The starting design is a 123-residue nanobody modelled against thioredoxin from Methanofollis.

Target sequence: MDEDLELIRQRKQEALAARIAALRQGVIRVNDLNFTNMIQEHPLLVVDFSAEWCGPCRHLAPVFEGLAAELAGTVSFATCDIDESRGTASSFDIEVVPTIVFFSHGRAVGRLTGAVSGDVLRAHVRKVFELSE

Starting nanobody: QVQLVETGGGLVQAGGSLRLSCAASGSTSSISNMGWFRQAPGKEREFVATINWKDGRTYYADSVKGRFTISRDNGKNMVYLQMHSLKPEDTAIYYCAAFVYLDESGNALKSYWGQGTQVTVSS

A model of the two together, with the target as the first chain:
Amino acid sequence: MDEDLELIRQRKQEALAARIAALRQGVIRVNDLNFTNMIQEHPLLVVDFSAEWCGPCRHLAPVFEGLAAELAGTVSFATCDIDESRGTASSFDIEVVPTIVFFSHGRAVGRLTGAVSGDVLRAHVRKVFELSE
Amino acid sequence: QVQLVETGGGLVQAGGSLRLSCAASGSTSSISNMGWFRQAPGKEREFVATINWKDGRTYYADSVKGRFTISRDNGKNMVYLQMHSLKPEDTAIYYCAAFVYLDESGNALKSYWGQGTQVTVSS
Repeated sequence: MDEDLELIRQRKQEALAARIAALRQGVIRVNDLNFTNMIQEHPLLVVDFSAEWCGPCRHLAPVFEGLAAELAGTVSFATCDIDESRGTASSFDIEVVPTIVFFSHGRAVGRLTGAVSGDVLRAHVRKVFELSE
Repeated sequence: QVQLVETGGGLVQAGGSLRLSCAASGSTSSISNMGWFRQAPGKEREFVATINWKDGRTYYADSVKGRFTISRDNGKNMVYLQMHSLKPEDTAIYYCAAFVYLDESGNALKSYWGQGTQVTVSS
């Protein structure tokens, strides 16, 4: 009983701390150097593979940022520039920009292509990660 | 659907100039951007420059700003890279790329690549 209560308190404290950290970070930048660490440190991670010169990618950016703020503490959001991170982009066969890849506990569990609407992205995030509405 | 052929590579002395050309053929009506990338031996391919096909907006890597100029001729489906003040570290295979709208939604771009042209800058 007392050990169960302490574990519950510890998990709640850890969840709150993670939520606060996520709110402060917003959309994270990932690259070839930090990618493996990021998919391990963030149990639910959504990565936008994009390029600076890509018009559709610029249209997706505010949608992505808005959803990152909405789901802060539950789902982490990151961007990966395919021109800076050729190794990472190649390992996921990124041939189209933007491409959004969903990671759960270090594994790719889904992907979505194109500058989709906020409603479409939100629905996919909730479905792929099995989140309540 | 898009074929790209680069020309203009060669050997040049440091401080010299070269002009690369890229001809696009095939399904070219949906090109969003064309550009140049390069790959030195033992390194990853890196971005050099792109130009927006419709409005002519240009983007450059910091390492080439002020030295390289990208331009286009939409009537001939050509893109050019004018290179000045060349340095030995500019030695690489230069690839032409085209980024083409995947469909009519305009929500995504797919890349097409040429086979590359060698640029060698000697000291």

Numbering is sequential along each chain, not an antibody scheme. Every structure and every effect on binding here is a computational prediction, not a measurement.

The nanobody sits around target W53, which meets binder F47, T50, Y59, F99 and L109. In CDR3, L109 also rests against target C54 and P56, and backbone hydrogen bonds join binder L109 to target V97 and binder N107 to target A115. Framework residues reach target D83 and R86, while binder R45 and R57 lie near the like charges of target R86 and R58, respectively.

## Design 1: position 109

Replacing L with N at position 109 sharply decreases predicted affinity. The leucine lay against target W53, C54 and P56, and the variant cannot be placed reliably. A polar amide probably suits this nonpolar patch poorly.

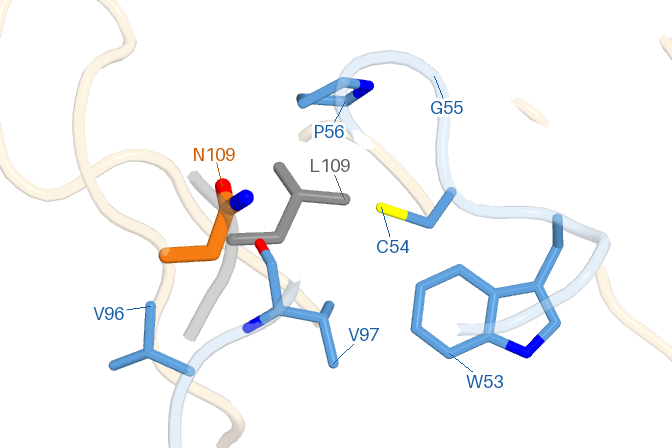
L to N at position 109, overlaid on the earlier pose near target W53, C54 and P56, with the old side chain gray, the new one orange and target residues blue. Throughout, dashed lines are the polar contacts of just the one model drawn; the text follows the consensus of the predictions, so the two can differ.

## Design 2: positions 33, 57 and 109

N to E at position 33, R to A at position 57 and L to I at position 109 are together predicted to destabilize the complex greatly. Previously, N33 in CDR1 grazed target W53, R57 in CDR2 lay near target R58, and binder L109 covered the nonpolar patch. No dependable pose emerges. Isoleucine's branching may fit badly, but the replacements cannot be judged separately.

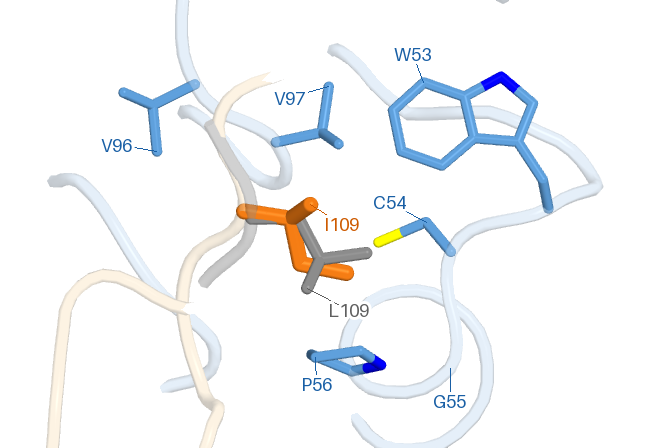
L to I at position 109, with target W53, C54, P56 and V97.

## Design 3: position 108

With A to G at position 108, predicted affinity increases, and this becomes the running best. Either CDR3 residue only skims target P56, V96, V97, P98 and G114. However, binder N33 now settles against target W53, and binder L109 against target V97. Glycine's small size and flexibility may let the loop seat more closely.

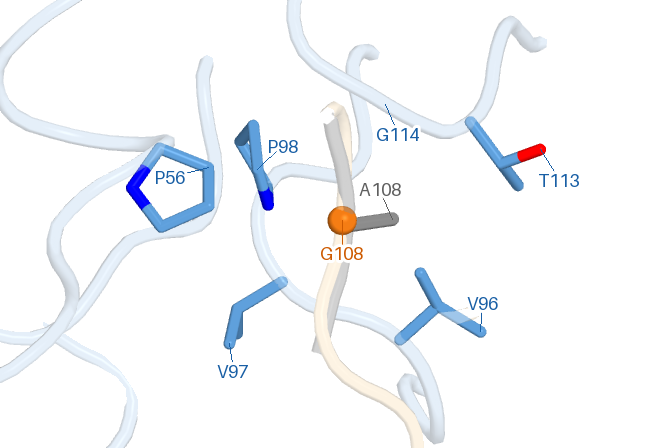
A to G at position 108, with target P56, V96, V97, P98 and G114.

## Design 4: positions 29 and 57

Combining S to F at position 29 with R to S at position 57 decreases predicted affinity. Position 29 in CDR1 makes no lasting target contact either way. Serine at 57 removes a like charge near target R58, which might be expected to help, so the contacts do not explain the loss.

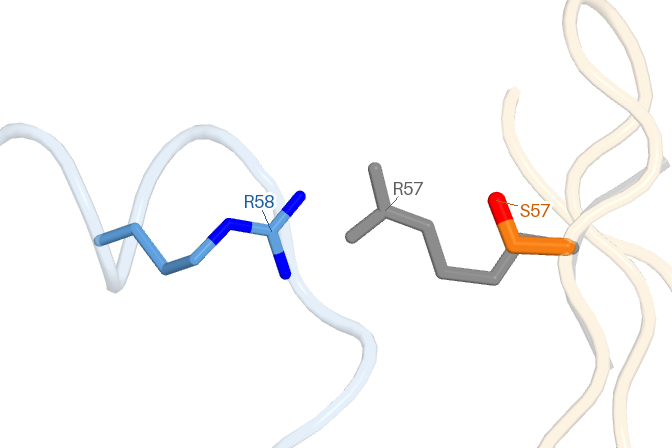
R to S at position 57, with target R58.

## Design 5: positions 33, 106 and 107

N to Y at position 33, G to M at position 106 and N to S at position 107 are predicted to destabilize the complex. Binder residue 33 moves from target W53 to L5. In CDR3, M106 only brushes target M1 and P56, while S107 keeps the backbone bond to target A115 but loses the asparagine's packing.

The pose shifts: binder F47 and T50 leave target W53, binder F37 meets it, and binder Q39 hydrogen-bonds to target R86. Binder E44 also approaches target E84, a possible repulsion.

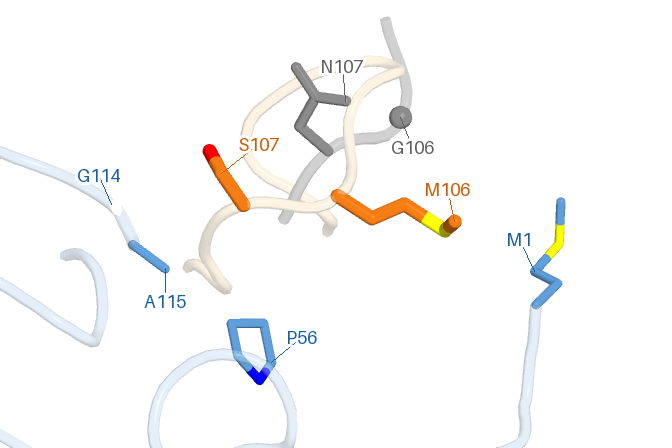
N to S at position 107 and G to M at position 106 near target M1, P56, G114 and A115, with the old binder overlaid on the new pose.

## Design 6: positions 33 and 106

With only N to Y at position 33 and G to M at position 106, predicted affinity decreases steeply against the running best. Binder residue 33 loses target W53 without finding another partner, and binder M106, like the glycine, just grazes target P56. The pose shifts much as in design 5, whose smaller loss suggests that serine at 107 helps in this setting.

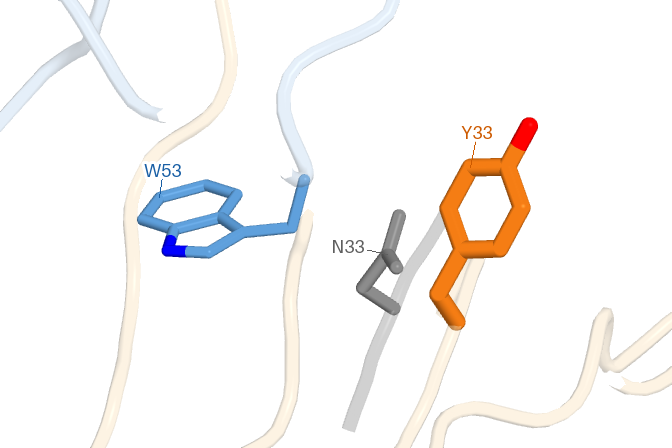
N to Y at position 33, with target W53.

## Design 7: positions 59, 101 and 109

Y to F at position 59, Y to W at position 101 and L to F at position 109 are predicted to destabilize the complex severely. In the running best, binder Y59 contacts target E52 and W53, and binder Y101 and L109 both meet target P56. The variant has no trustworthy pose. Larger rings may crowd that proline, though no single replacement can be blamed.

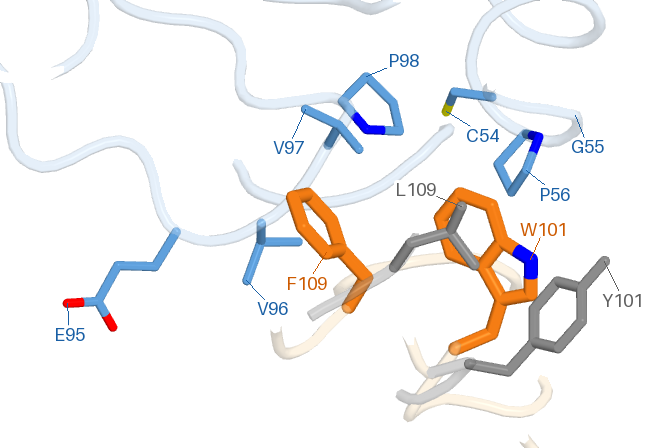
L to F at position 109 and Y to W at position 101, overlaid on the earlier pose near target C54, P56, V96 and V97.

## Design 8: positions 102, 106 and 107

L to I at position 102, G to M at position 106 and N to S at position 107 increase predicted affinity, and all join G108 in the running best. Binder I102 still contacts target V96, and binder M106 only skims target P56. Binder S107 retains contact with target G114 and the backbone bond to A115, while binder L109 loses its packing against target V97. These modest differences do not explain the gain.

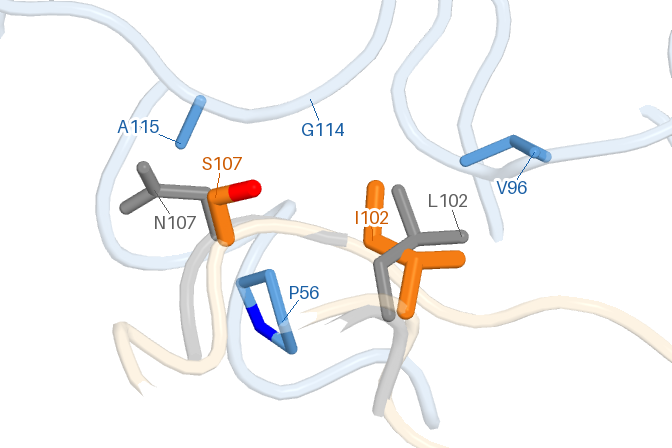
N to S at position 107 and L to I at position 102, with target P56, V96, G114 and A115.

## Design 9: positions 59 and 107

After Y to F at position 59 and S to Y at position 107, predicted affinity decreases greatly. F59 in CDR2 stays against target W53 but, lacking the hydroxyl, loses the hydrogen bond to target R58. Binder Y107 keeps the backbone bond to target A115 but no longer rests on G114. Either loss could matter.

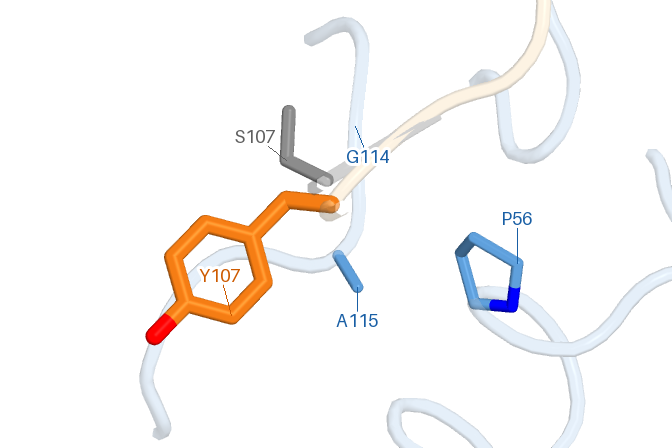
S to Y at position 107, with target P56, G114 and A115.

## Design 10: position 107

S to F at position 107 alone is predicted to destabilize the complex strongly. The phenylalanine contacts target G114 and A115 and preserves the backbone bond, so the contacts offer no clear cause. Taken with design 9, this suggests that the site prefers a compact polar residue to an aromatic ring.

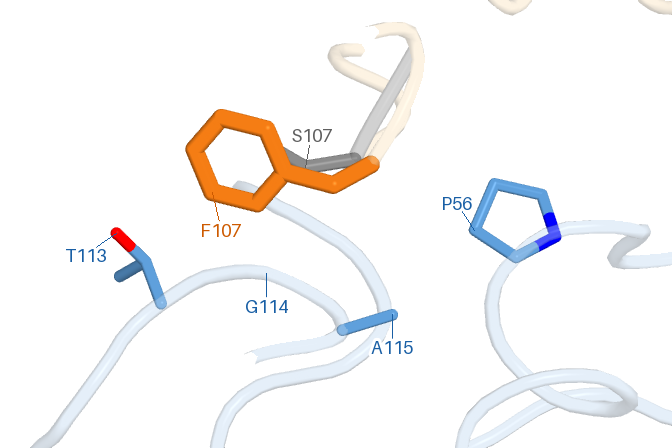
S to F at position 107, with target P56, T113, G114 and A115.

## Design 11: position 33

On its own, N to Y at position 33 sharply decreases predicted affinity. The tyrosine only grazes target W53, where asparagine sat closely. Binder T50 loses target W53 and binder F47 loses target D83. Binder F37 gains target W53 and binder K110 forms a salt bridge with target E95, but these apparently cannot offset the disturbance from the larger ring.

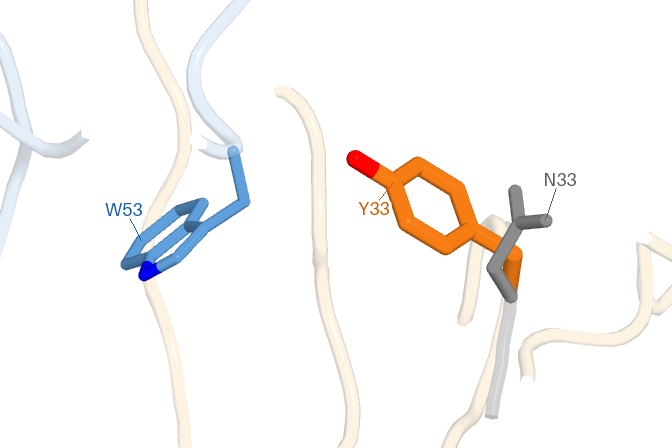
N to Y at position 33 near target W53, with the old binder overlaid on the new pose.

## Design 12: positions 33 and 111

Pairing N to Y at position 33 with S to Y at position 111 is predicted to stabilize the complex, and both enter the running best. In CDR3, S111 scarcely reached target E95. Y111 lies among target W53, I82, I94, E95, V96 and V97, hydrogen-bonds to the I94 backbone and pairs its own backbone with that of E95. A ring with a hydroxyl seems well suited to this largely nonpolar pocket.

The pose shifts, bringing binder Y33 to target I8, binder Q39 to target R86 and binder E44 near target E84. Binder F37 takes over from F47 and T50 at target W53. Comparison with design 11 credits Y111 for the gain, although whether it needs Y33 is untested.

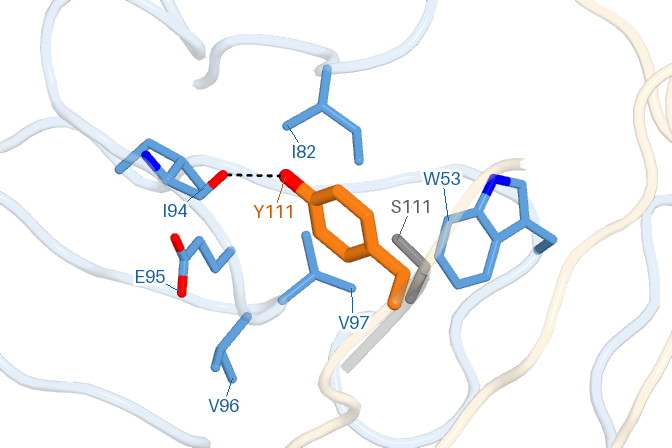
S to Y at position 111 near target W53, I82 and I94 through V97, with the old binder overlaid on the new pose.

## Design 13: position 50

T to V at position 50 greatly decreases predicted affinity. This CDR2 replacement exchanges a hydroxyl for a methyl, and the residue moves from target I8 to W53. The pose shifts, with binder Y33 and F47 also meeting target W53 and binder Q39 losing its bond to target R86. The more hydrophobic valine may encourage an arrangement closer to the starting one.

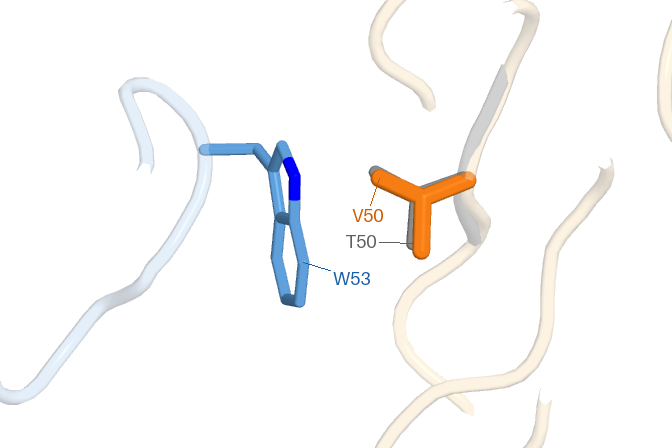
T to V at position 50 near target W53, with the old binder overlaid on the new pose.

## Design 14: position 111

Y to R at position 111 is predicted to destabilize the complex severely. Arginine keeps contact with target W53 and gains a salt bridge to target D83, but gives up the rest of the pocket and the bonds to target I94 and E95. The pose shifts, separating binder Y33 from target I8. A charge pair appears a poor substitute for the tyrosine's fit.

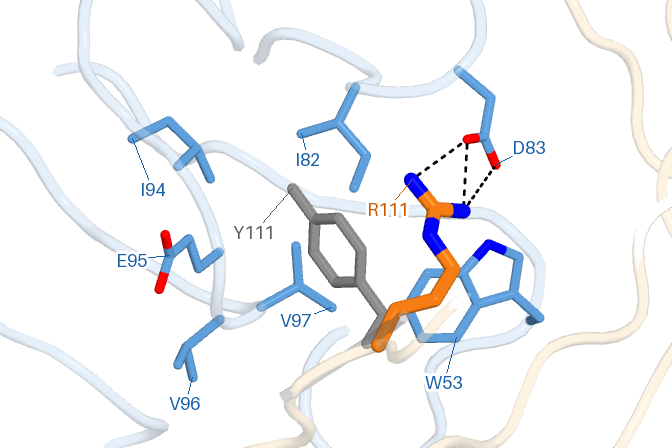
Y to R at position 111, with target W53, I82, D83 and I94 through V97.

## Design 15: positions 108 and 109

With G to T at position 108 and L to Y at position 109, predicted affinity decreases steeply. Binder G108 skimmed the target surface, while binder L109 met target I8, C54 and P56 and bonded to the V97 backbone. The variant finds no reliable placement, perhaps because this stretch has little room for added bulk.

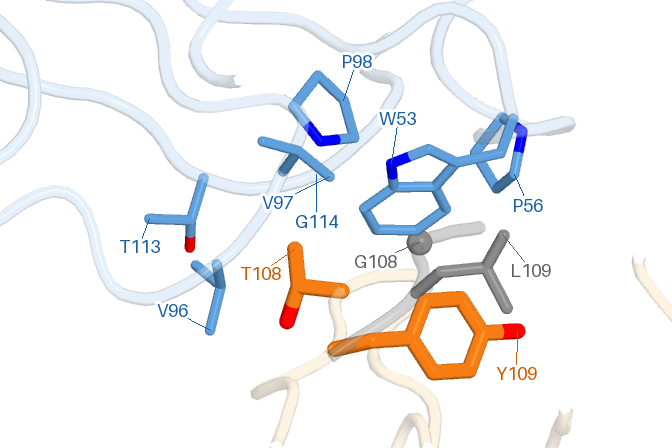
L to Y at position 109 and G to T at position 108, with target W53, P56, V96, V97 and G114.

## The overall best and what the target favors

Design 12 is the overall best, with a confidently modelled interface and predicted affinity far above the start. It carries the replacements Y33, I102, M106, S107, G108 and Y111.

Final nanobody: QVQLVETGGGLVQAGGSLRLSCAASGSTSSISYMGWFRQAPGKEREFVATINWKDGRTYYADSVKGRFTISRDNGKNMVYLQMHSLKPEDTAIYYCAAFVYIDESMSGLKYYWGQGTQVTVSS

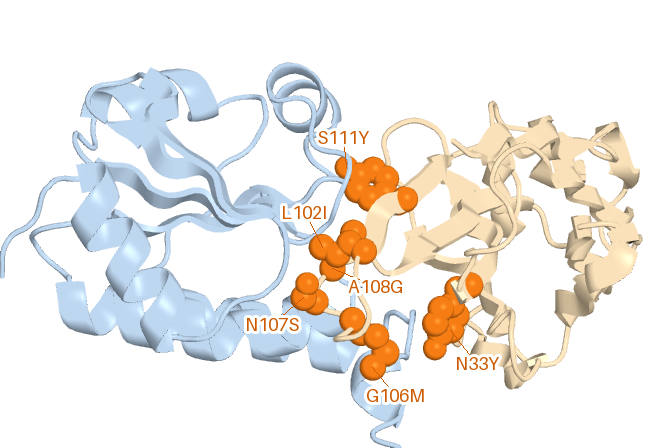
The whole final complex, with the target pale blue, the binder pale orange and side chains that differ from the start as orange spheres.

The predictions favor a CDR3 whose backbone bonds to target A115, V97 and E95 through binder positions 107, 109 and 111. They favor a compact polar residue at 107, glycine at 108, leucine at 109 against target C54 and P56, and tyrosine at 111 in the pocket beside target W53.

Around this core, binder F37, F99 and W113 surround target W53, and binder Y33 and T50 meet target I8. Salt bridges link binder R45 to target D83 and binder K110 to target E95. The individual value of binder I102 and M106 remains unresolved.

The predictions argue against aromatic rings at 107, asparagine at 109, arginine at 111, valine at 50, and tyrosine at 33 without tyrosine at 111. Isoleucine and aromatics at 109 also warrant caution, although they appear only alongside other replacements.